# Varying a nanobody against a TusA-related sulfurtransferase

A leucine, followed directly by two lysines, stood out on a helix near the N-terminus of the target, a TusA-related sulfurtransferase from Bacillota. Beyond that helix, the chain ran through a loop and into a short strand.

Target sequence: MTKQEFLKKIDTDKLNIGEYIIILDKLSDAPLVLGCVYDQGVWNVYETRERGGHFIIKKIDNEDEAFDYFYKIVLSQHNRLNN

Starting nanobody (VHH): EVQLVESGGGLVQPGGSLRLSCAASGFTFRDAWMYWVRQAPGKGLEWVSEISPETGTTKYPQSVRGRFTISRDNAKNTLYLQMNSLRPEDTAVYYCAKGHRGESDQPPHRVIEVRGQGTLVTVSS

The predicted pose of the binder on its target:
């Protein structure tokens, strides 16, 4: 899915990720972040640790593949909080 | 085109106060989740306040709770942050941020779609 399709899907699916923030514009080192940001020709799917700092989960060239993958990450966080 | 313009930053002594403003345009302001986020020197972005669409329900992380107050004026398309009892660790560039549209009563997905240019707050004696 595209970035815009991802934004619509997150809004309609009503996922609950608790205190986490989704950041799509720039890399963040703040705690409780899930992100998918375009940097130097690739999409960086990442998360931050509870005490801060980021961890790149995967670098993906294709936007649709990146946001399909990132949606799975967001859904995983939702399932973690509701189990 | 979505535009967010922050103002009101400056130099303040520890224990002081500042009020930040954010002029919003290019979207239906009253329908959007709005945030203040900050970036301290050498750090990533940190969420510091959240306000819901229309009703204005607010939320804060522990680090600023009781000291910071987010508010919105939907008639003026303006977001505010009142910062009291400022500490040196509050030194950062503060950004107004647009989240997604509030079409649900569910807890929000905090998504930062667009930020402004930021306004610098320096807390130092």
């Amino acid at each position: 899915m595209t970035k815009q399709e991802f934004l619509k899907k997150i809004d309609t699916d009503k996922l609950n990720i608790g205190e986490y923030i989704i950041i799509l514009d720039k890399l963040s080192d703040a705690p409780l972040v899930l992100g998918c940001v375009y940097d130097q020709g690739v999409w960086n799917v990442y998360e931050t640790r509870e005490r801060g700092g980021h961890f790149i989960i995967k670098k993906i060239d294709n936007e649709d593949e990146a946001f399909d993958y990132f949606y799975k990450i967001v859904l995983s966080q939702h399932n973690r909080l509701n189990n | 085109e979505v535009q967010l313009v922050e103002s009101g930053g400056g130099l303040v002594q520890p224990g002081g106060s500042l009020r930040l403003s954010c002029a919003a345009s290019g979207f239906t302001f009253r329908d959007a989740w709005m945030y203040w986020v900050r970036q301290a020197p050498g750090k990533g972005l940190e969420w510091v306040s959240e306000i819901s669409p229309e009703t204005g329900t607010t939320k804060y992380p522990q680090s600023v709770r009781g000291r910071f107050t987010i508010s919105r004026d939907n008639a003026k398309n303006t977001l505010y942050l009142q910062m009291n009892s400022l500490r040196p660790e509050d030194t950062a560039v503060y950004y107004c941020a647009k989240g997604h549209r509030g079409e649900s009563d569910q807890p929000p997905h905090r998504v930062i779609e667009v930020r402004g240019q930021g306004t610098l707050v320096t807390v130092s004696s």

All structures and binding effects described here were predicted by computation, and none was measured. Residues are numbered sequentially along each chain, without an antibody numbering scheme. Each candidate was made from the running best and compared with it.

## Candidate 1: I112F

Binder Ile112, in CDR3, became phenylalanine. Its original contacts were unknown because the starting design could not be placed reliably on the target. The candidate was a poorer predicted binder and was dropped. Its own placement was also uncertain, so no contact explained the cost of the larger ring.

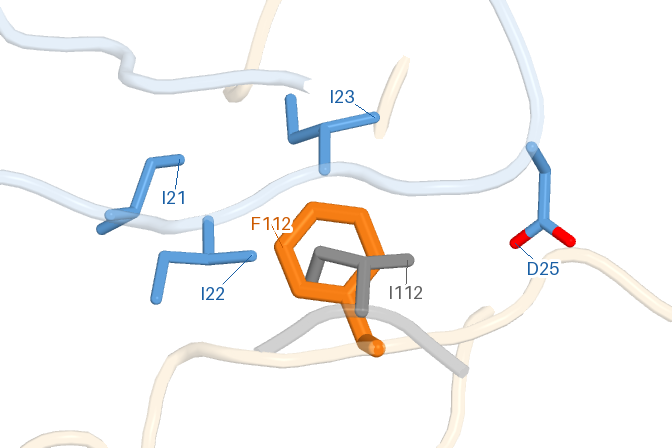
Close-up of I112F, with the old side chain in gray, the new one in orange, and target Ile21, Ile22, Ile23 and Asp25 in blue. These views use one predicted model apiece and draw its polar contacts as dashes; the text follows the consensus of the predictions, so the two can differ.

## Candidate 2: V111F

Phenylalanine next replaced the neighboring binder Val111, whose partners were equally undefined. This candidate underperformed the start in silico. No dependable binding position emerged. Valine's branched side chain favors an extended backbone, and losing that preference may have mattered.

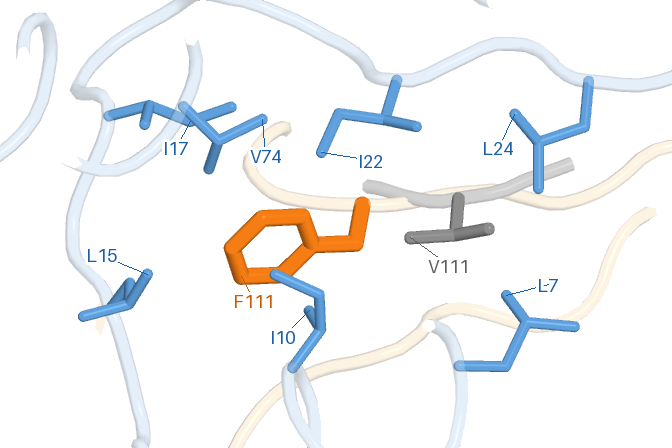
Close-up of V111F among target residues including Leu7, Ile10, Ile22 and Leu24.

## Candidate 3: I112K

Binder Ile112, with no assignable contacts, was exchanged for a flexible, positively charged lysine. The replacement was predicted to impair binding, and the complex remained unresolved. Since both an aromatic and a charged residue had fared worse here, the position may have preferred a compact aliphatic side chain.

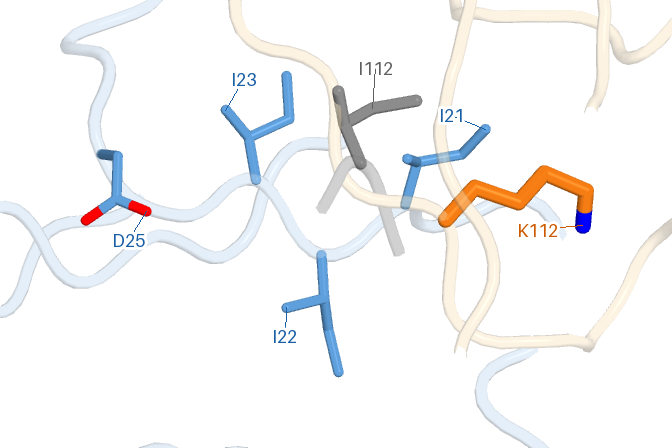
Close-up of I112K with target Ile21, Ile22, Ile23 and Asp25.

## Candidate 4: E113L

Leucine removed the negative charge of binder Glu113, another CDR3 residue without established partners. Predicted binding was about the same, and the start remained the running best. The nanobody still lacked a clear position on the target, and the charge appeared dispensable in this background.

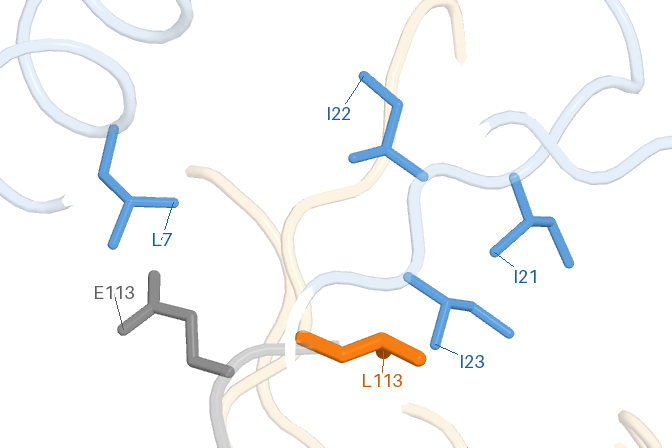
Close-up of E113L with target Leu7, Ile21, Ile22 and Ile23.

## Candidate 5: E113K

Lysine reversed the charge of the same binder glutamate. This candidate was predicted to bind more weakly and was set aside. Given the neutral result with leucine, adding positive charge seemed more costly than removing negative charge, although there was no trustworthy geometry to confirm a repulsion.

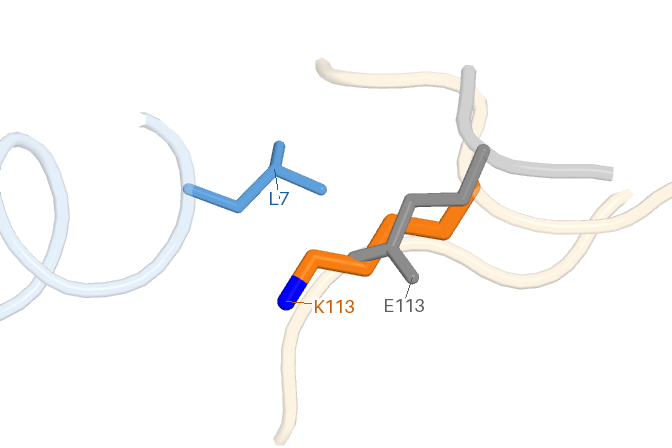
Close-up of E113K with target Leu7.

## Candidate 6: K59L, S104E, Q106G and H109F

One replacement in the binder's CDR2, K59L, accompanied three in CDR3: S104E, Q106G and H109F. None of the old residues had known contacts. The candidate was a far better predicted binder and became the running best, carrying all four replacements forward.

The nanobody now had a defined position. Its Phe109 nestled against target Ile10, Leu15, Ile17, Ile22 and Val74, a hydrophobic cluster that plausibly suited phenylalanine better than the more polar histidine. Binder Leu59, Glu104 and Gly106 made no consistent contact with the target, but they could have influenced loop shape, so the gain belonged to the set.

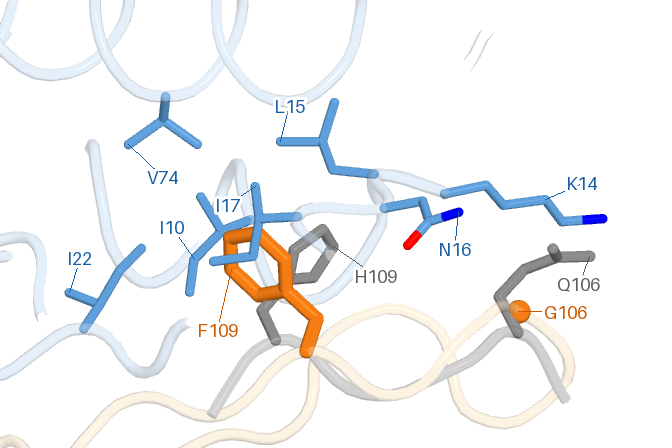
Close-up of H109F and Q106G with target residues including Ile10, Leu15, Asn16, Ile17, Ile22 and Val74.

## Candidate 7: E103M, P107A, I112L and E113Y

This candidate combined E103M, P107A, I112L and E113Y. Binder Glu103 had formed backbone hydrogen bonds with target Asp11 and Asp13 and rested on target Lys14. Binder Ile112 had paired its backbone with target Ile22 and Leu24 while touching target Ile23. Binder Pro107 and Glu113 had met target Asn16 and Leu7, respectively.

The combination greatly underperformed in silico and was discarded. It had no reliable placement. Backbone bonds depend on loop shape, so losing a rigid proline and a strand-favoring isoleucine may have disturbed them.

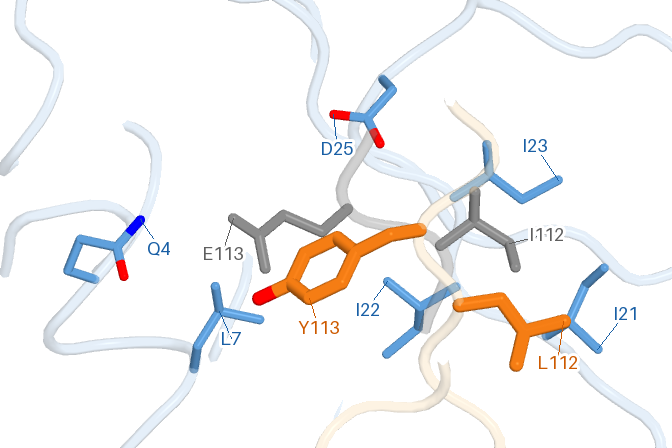
Close-up of I112L and E113Y with target residues including Gln4, Leu7, Ile22 and Ile23.

## Candidate 8: D105Q, R110T, I112M and E113R

Here the replacements were D105Q, R110T, I112M and E113R. Binder Asp105 had lacked a regular partner, whereas binder Arg110 had lain against target Ile21 and bonded to the backbone of target Ile22. Binder Ile112 had continued that strand pairing, and binder Glu113 had touched target Leu7.

Predicted binding was much weaker, so candidate 6 stayed. The interface could no longer be defined. Changing two strand-pairing residues was a possible cause, as was another positive charge at binder position 113.

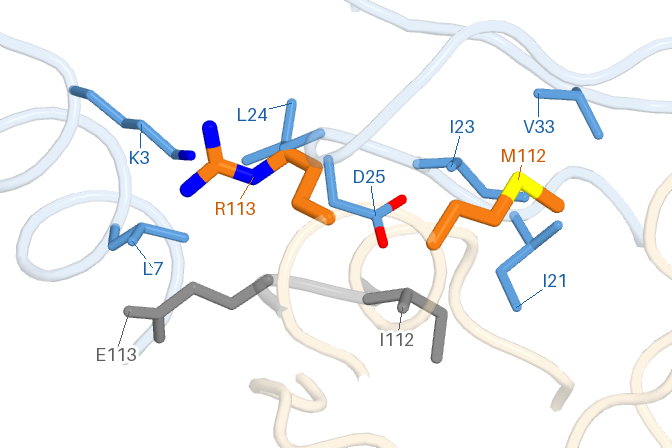
Close-up of I112M and E113R, overlaid on the earlier design's pose, with target residues including Lys3, Leu7, Ile23 and Leu24.

## Candidate 9: F109I

Isoleucine replaced binder Phe109, which had contacted target Ile10, Leu15, Ile17, Ile22 and Val74. The candidate performed about equally in silico and was not adopted.

Binder Ile109 reached the same cluster except for target Val74. Elsewhere, binder His100 gained a hydrogen bond to the backbone of target Leu7, and binder Val111 traded target Ile10 for Leu7. The cluster apparently accepted hydrophobic bulk without requiring an aromatic ring.

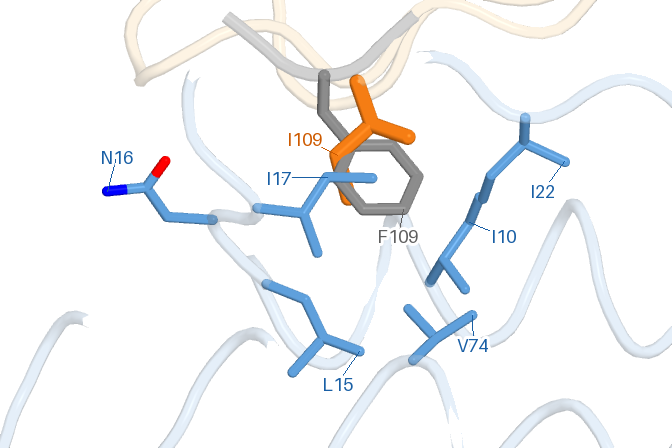
Close-up of F109I with target residues including Ile10, Leu15, Ile17, Ile22 and Val74.

## Candidate 10: E104S

Binder Glu104, which had no persistent target contact, reverted to serine. The reversion was predicted to impair binding, so glutamate stayed.

Binder Ser104 formed a hydrogen bond to the backbone of target Leu15, but binder Pro107, Phe109 and Val111 lost their respective contacts with target Asn16, Val74 and Ile10. The new bond may have come at the price of looser packing along the loop.

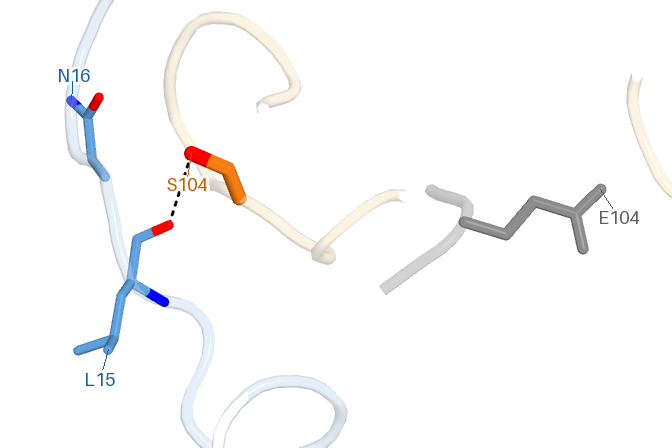
Close-up of E104S with target Leu15 and Asn16, the old binder superimposed on the new pose.

## Candidate 11: G102I, P107G, F109I and V111I

G102I, P107G, F109I and V111I were introduced together. Binder Gly102 had grazed target Ile10, Asp11 and Asp13, and binder Pro107 had rested on target Asn16. Binder Phe109 had occupied the hydrophobic cluster, while binder Val111 met target Ile10, Ile22 and Leu24.

This was a far poorer predicted binder and was not kept. No credible arrangement with the target remained. Because F109I alone had been neutral, the other replacements or their combination probably caused the loss.

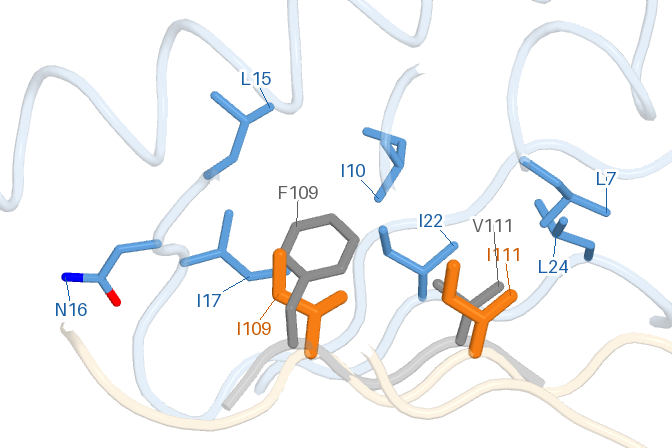
Close-up of F109I and V111I with target residues including Ile10, Leu15, Ile17, Ile22 and Leu24.

## Candidate 12: P107Y

Tyrosine replaced binder Pro107, which had leaned on target Asn16. This single replacement was predicted to impair binding severely and was dropped. The nanobody's position became uncertain. Proline restricts the backbone and may have held a turn that tyrosine could not maintain, or the large ring may simply have lacked room.

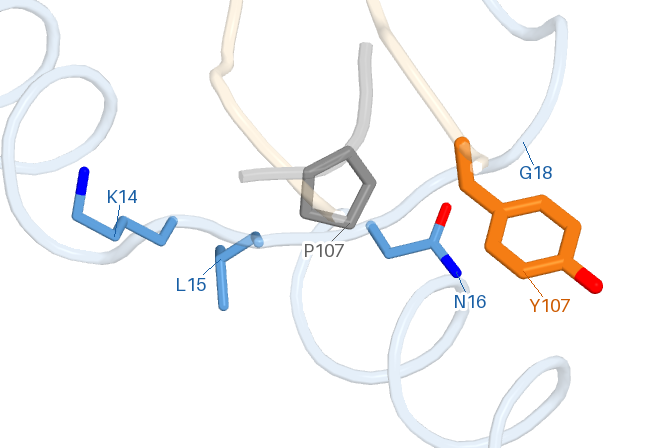
Close-up of P107Y with target Lys14, Leu15, Asn16 and Gly18.

## Candidate 13: H100M, P107F and E113N

This candidate carried H100M, P107F and E113N. Binder His100 had touched target Leu7 and Asp11, hydrogen-bonding to the latter. Binder Pro107 had met target Asn16, and binder Glu113 had met target Leu7.

It underperformed the running best by a wide margin in silico and was abandoned. No new contacts could be assigned. An aromatic residue in place of the proline echoed candidate 12, although methionine's inability to reproduce the histidine's hydrogen bond could also have contributed.

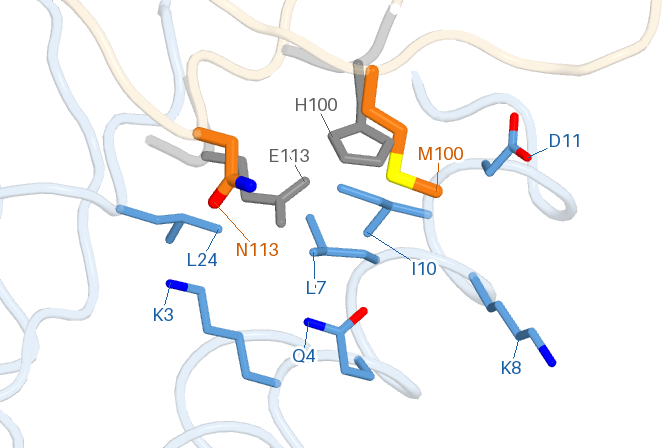
Close-up of H100M and E113N with target residues including Gln4, Leu7 and Asp11.

## Candidate 14: G102F

Phenylalanine replaced binder Gly102, which had only brushed target Ile10, Asp11 and Asp13. The candidate was predicted to bind far more weakly, leaving the running best unchanged. It had no well-defined interface. Glycine permits backbone angles that other residues resist, and this version of the loop may have been unable to accommodate a large side chain.

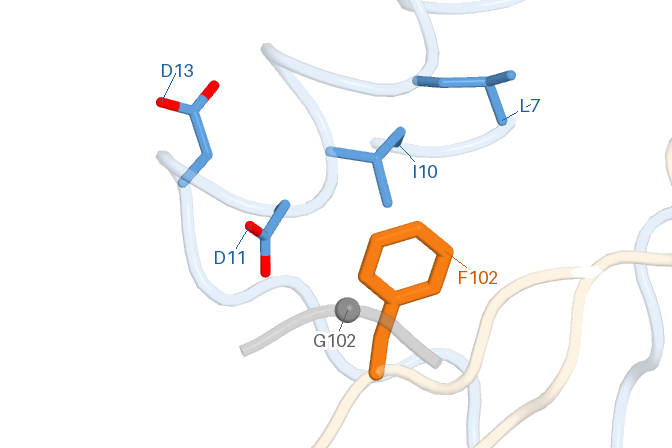
Close-up of G102F with target Leu7, Ile10, Asp11 and Asp13.

## Candidate 15: G102Y, E103A, P108A and E113A

G102Y was joined by E103A, P108A and E113A. Binder Gly102 had skimmed the end of the target helix, and binder Glu103 had engaged target Asp11, Asp13 and Lys14. Binder Pro108 had lightly touched target Gly18, while binder Glu113 lay on target Leu7.

The result was a much poorer predicted binder, and it was discarded. Its placement was unresolved. Adding bulk while removing a proline might have reshaped the loop, but the individual effects could not be separated.

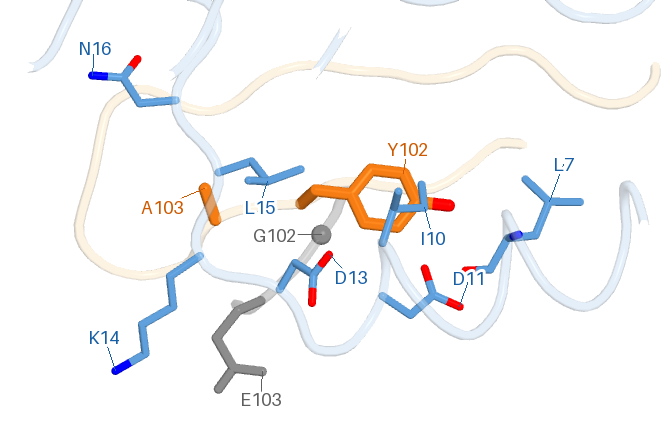
Close-up of E103A and G102Y, overlaid on the earlier design's pose, with target residues including Ile10, Asp11, Asp13 and Lys14.

## Candidate 16: G102F, E104S and V114N

G102F and E104S were combined with V114N. Binder Gly102 had made glancing contact around target Asp11, binder Glu104 had no stable partner, and binder Val114 had just reached target Asp25. The candidate outperformed candidate 6 in silico and became the running best with all three replacements.

Binder Phe102 lay across target Leu7, Ile10 and Asp11, plausibly covering nonpolar helix surface. Binder Ser104 grazed target Lys14, Leu15 and Asn16, and binder Asn114 still only brushed target Asp25. Binder Pro107 shifted from target Asn16 to Gly18, binder Val111 gained target Leu7, and binder His100 let go of target Asp11.

G102F and E104S had each been unfavorable alone, so their effects depended on context. Serine may have let the loop settle with room for the ring, but V114N was never tested separately and could also have mattered.

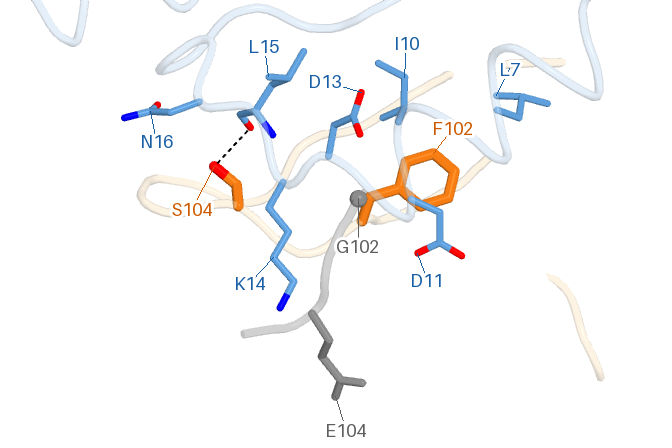
Close-up of G102F and E104S with target residues including Leu7, Ile10, Asp11, Lys14 and Leu15.

## Candidate 17: S104T

Threonine added a methyl group to binder Ser104, which had lightly contacted target Lys14, Leu15 and Asn16. The candidate was predicted to bind more weakly, and serine was retained. Binder Thr104 packed against target Leu15, so the contacts did not explain the loss. Its branching may have constrained the loop unfavorably.

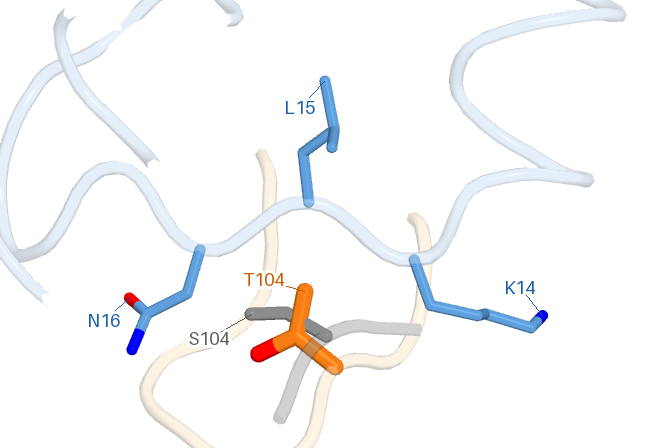
Close-up of S104T with target Lys14, Leu15 and Asn16.

## Candidate 18: F102L, E103D, G106Y and E113L

The replacements were F102L, E103D, G106Y and E113L. Binder Phe102 had covered target Leu7, Ile10 and Asp11, and binder Glu103 had formed a salt bridge with target Lys14. Binder Gly106 had skimmed target Asn16, while binder Glu113 had faint contacts with target Lys3, Gln4, Leu7, Leu24 and Asp25.

Together they were predicted to impair binding greatly, and none was kept. The complex lost its defined geometry. Reduced helix coverage, a shorter acidic side chain and crowding at the former glycine were all possible causes.

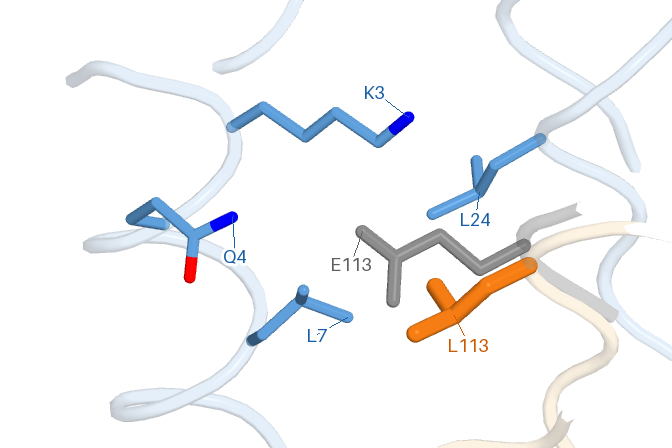
Close-up of E113L with target Lys3, Gln4, Leu7 and Leu24.

## Candidate 19: F109I

Isoleucine again replaced binder Phe109, which in candidate 16 still touched target Ile10, Leu15, Ile17, Ile22 and Val74. The candidate was predicted to bind more tightly and became the running best.

Binder Ile109 contacted only target Ile10, Leu15 and Ile17. However, binder Ser104 now rested on target Lys14, and binder Asp105 formed a backbone hydrogen bond with that lysine. The smaller side chain may have let this loop sit closer to the target, a benefit not seen in candidate 9, where the surrounding sequence differed.

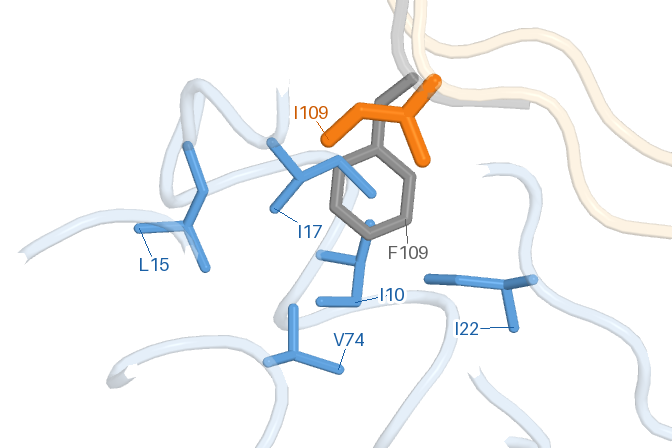
Close-up of F109I with target Ile10, Leu15, Ile17, Ile22 and Val74.

## The resulting design and the target's preferences

Candidate 19 was the best overall and a far better predicted binder than the start, with an interface modelled at moderate confidence. Its net replacements were K59L, G102F, Q106G, H109I and V114N.

Final sequence: EVQLVESGGGLVQPGGSLRLSCAASGFTFRDAWMYWVRQAPGKGLEWVSEISPETGTTLYPQSVRGRFTISRDNAKNTLYLQMNSLRPEDTAVYYCAKGHRFESDGPPIRVIENRGQGTLVTVSS

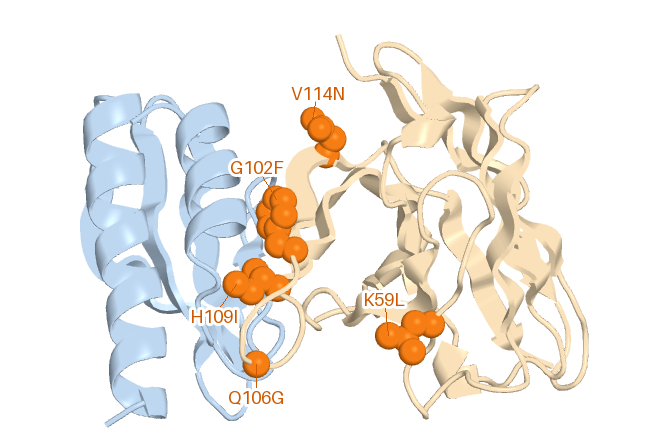
The whole final complex, with the target in pale blue, the binder in pale orange and the side chains that differ from the start as orange spheres.

The predictions favored a CDR3 that combined hydrophobic packing with backbone pairing. Binder position 109 suited isoleucine or phenylalanine against target Ile10, Leu15 and Ile17. Binder His100, Phe102 and Val111 gathered around target Leu7, although Phe102 was favored only alongside Ser104 and Asn114. Binder Arg110 and Ile112 bonded to the target backbone at Ile22 and, for Ile112, Leu24, suggesting a need for residues comfortable in an extended strand.

Polar contacts bordered this core. A small serine at binder position 104 bonded to the backbone of target Leu15, binder Asp105 paired with the backbone of target Lys14, and binder Glu113 hydrogen-bonded to target Gln4. The binder's framework Arg115, which was never varied, formed a salt bridge with target Asp25 but also lay near the like-charged target Lys26.

Within the binder, the predictions favored keeping Pro107 and disfavored phenylalanine at 111 or 112, lysine at 112 or 113, and threonine at 104. Those preferences came from particular backgrounds, and the results at positions 102 and 109 argued for reassessing a replacement whenever the loop around it changed.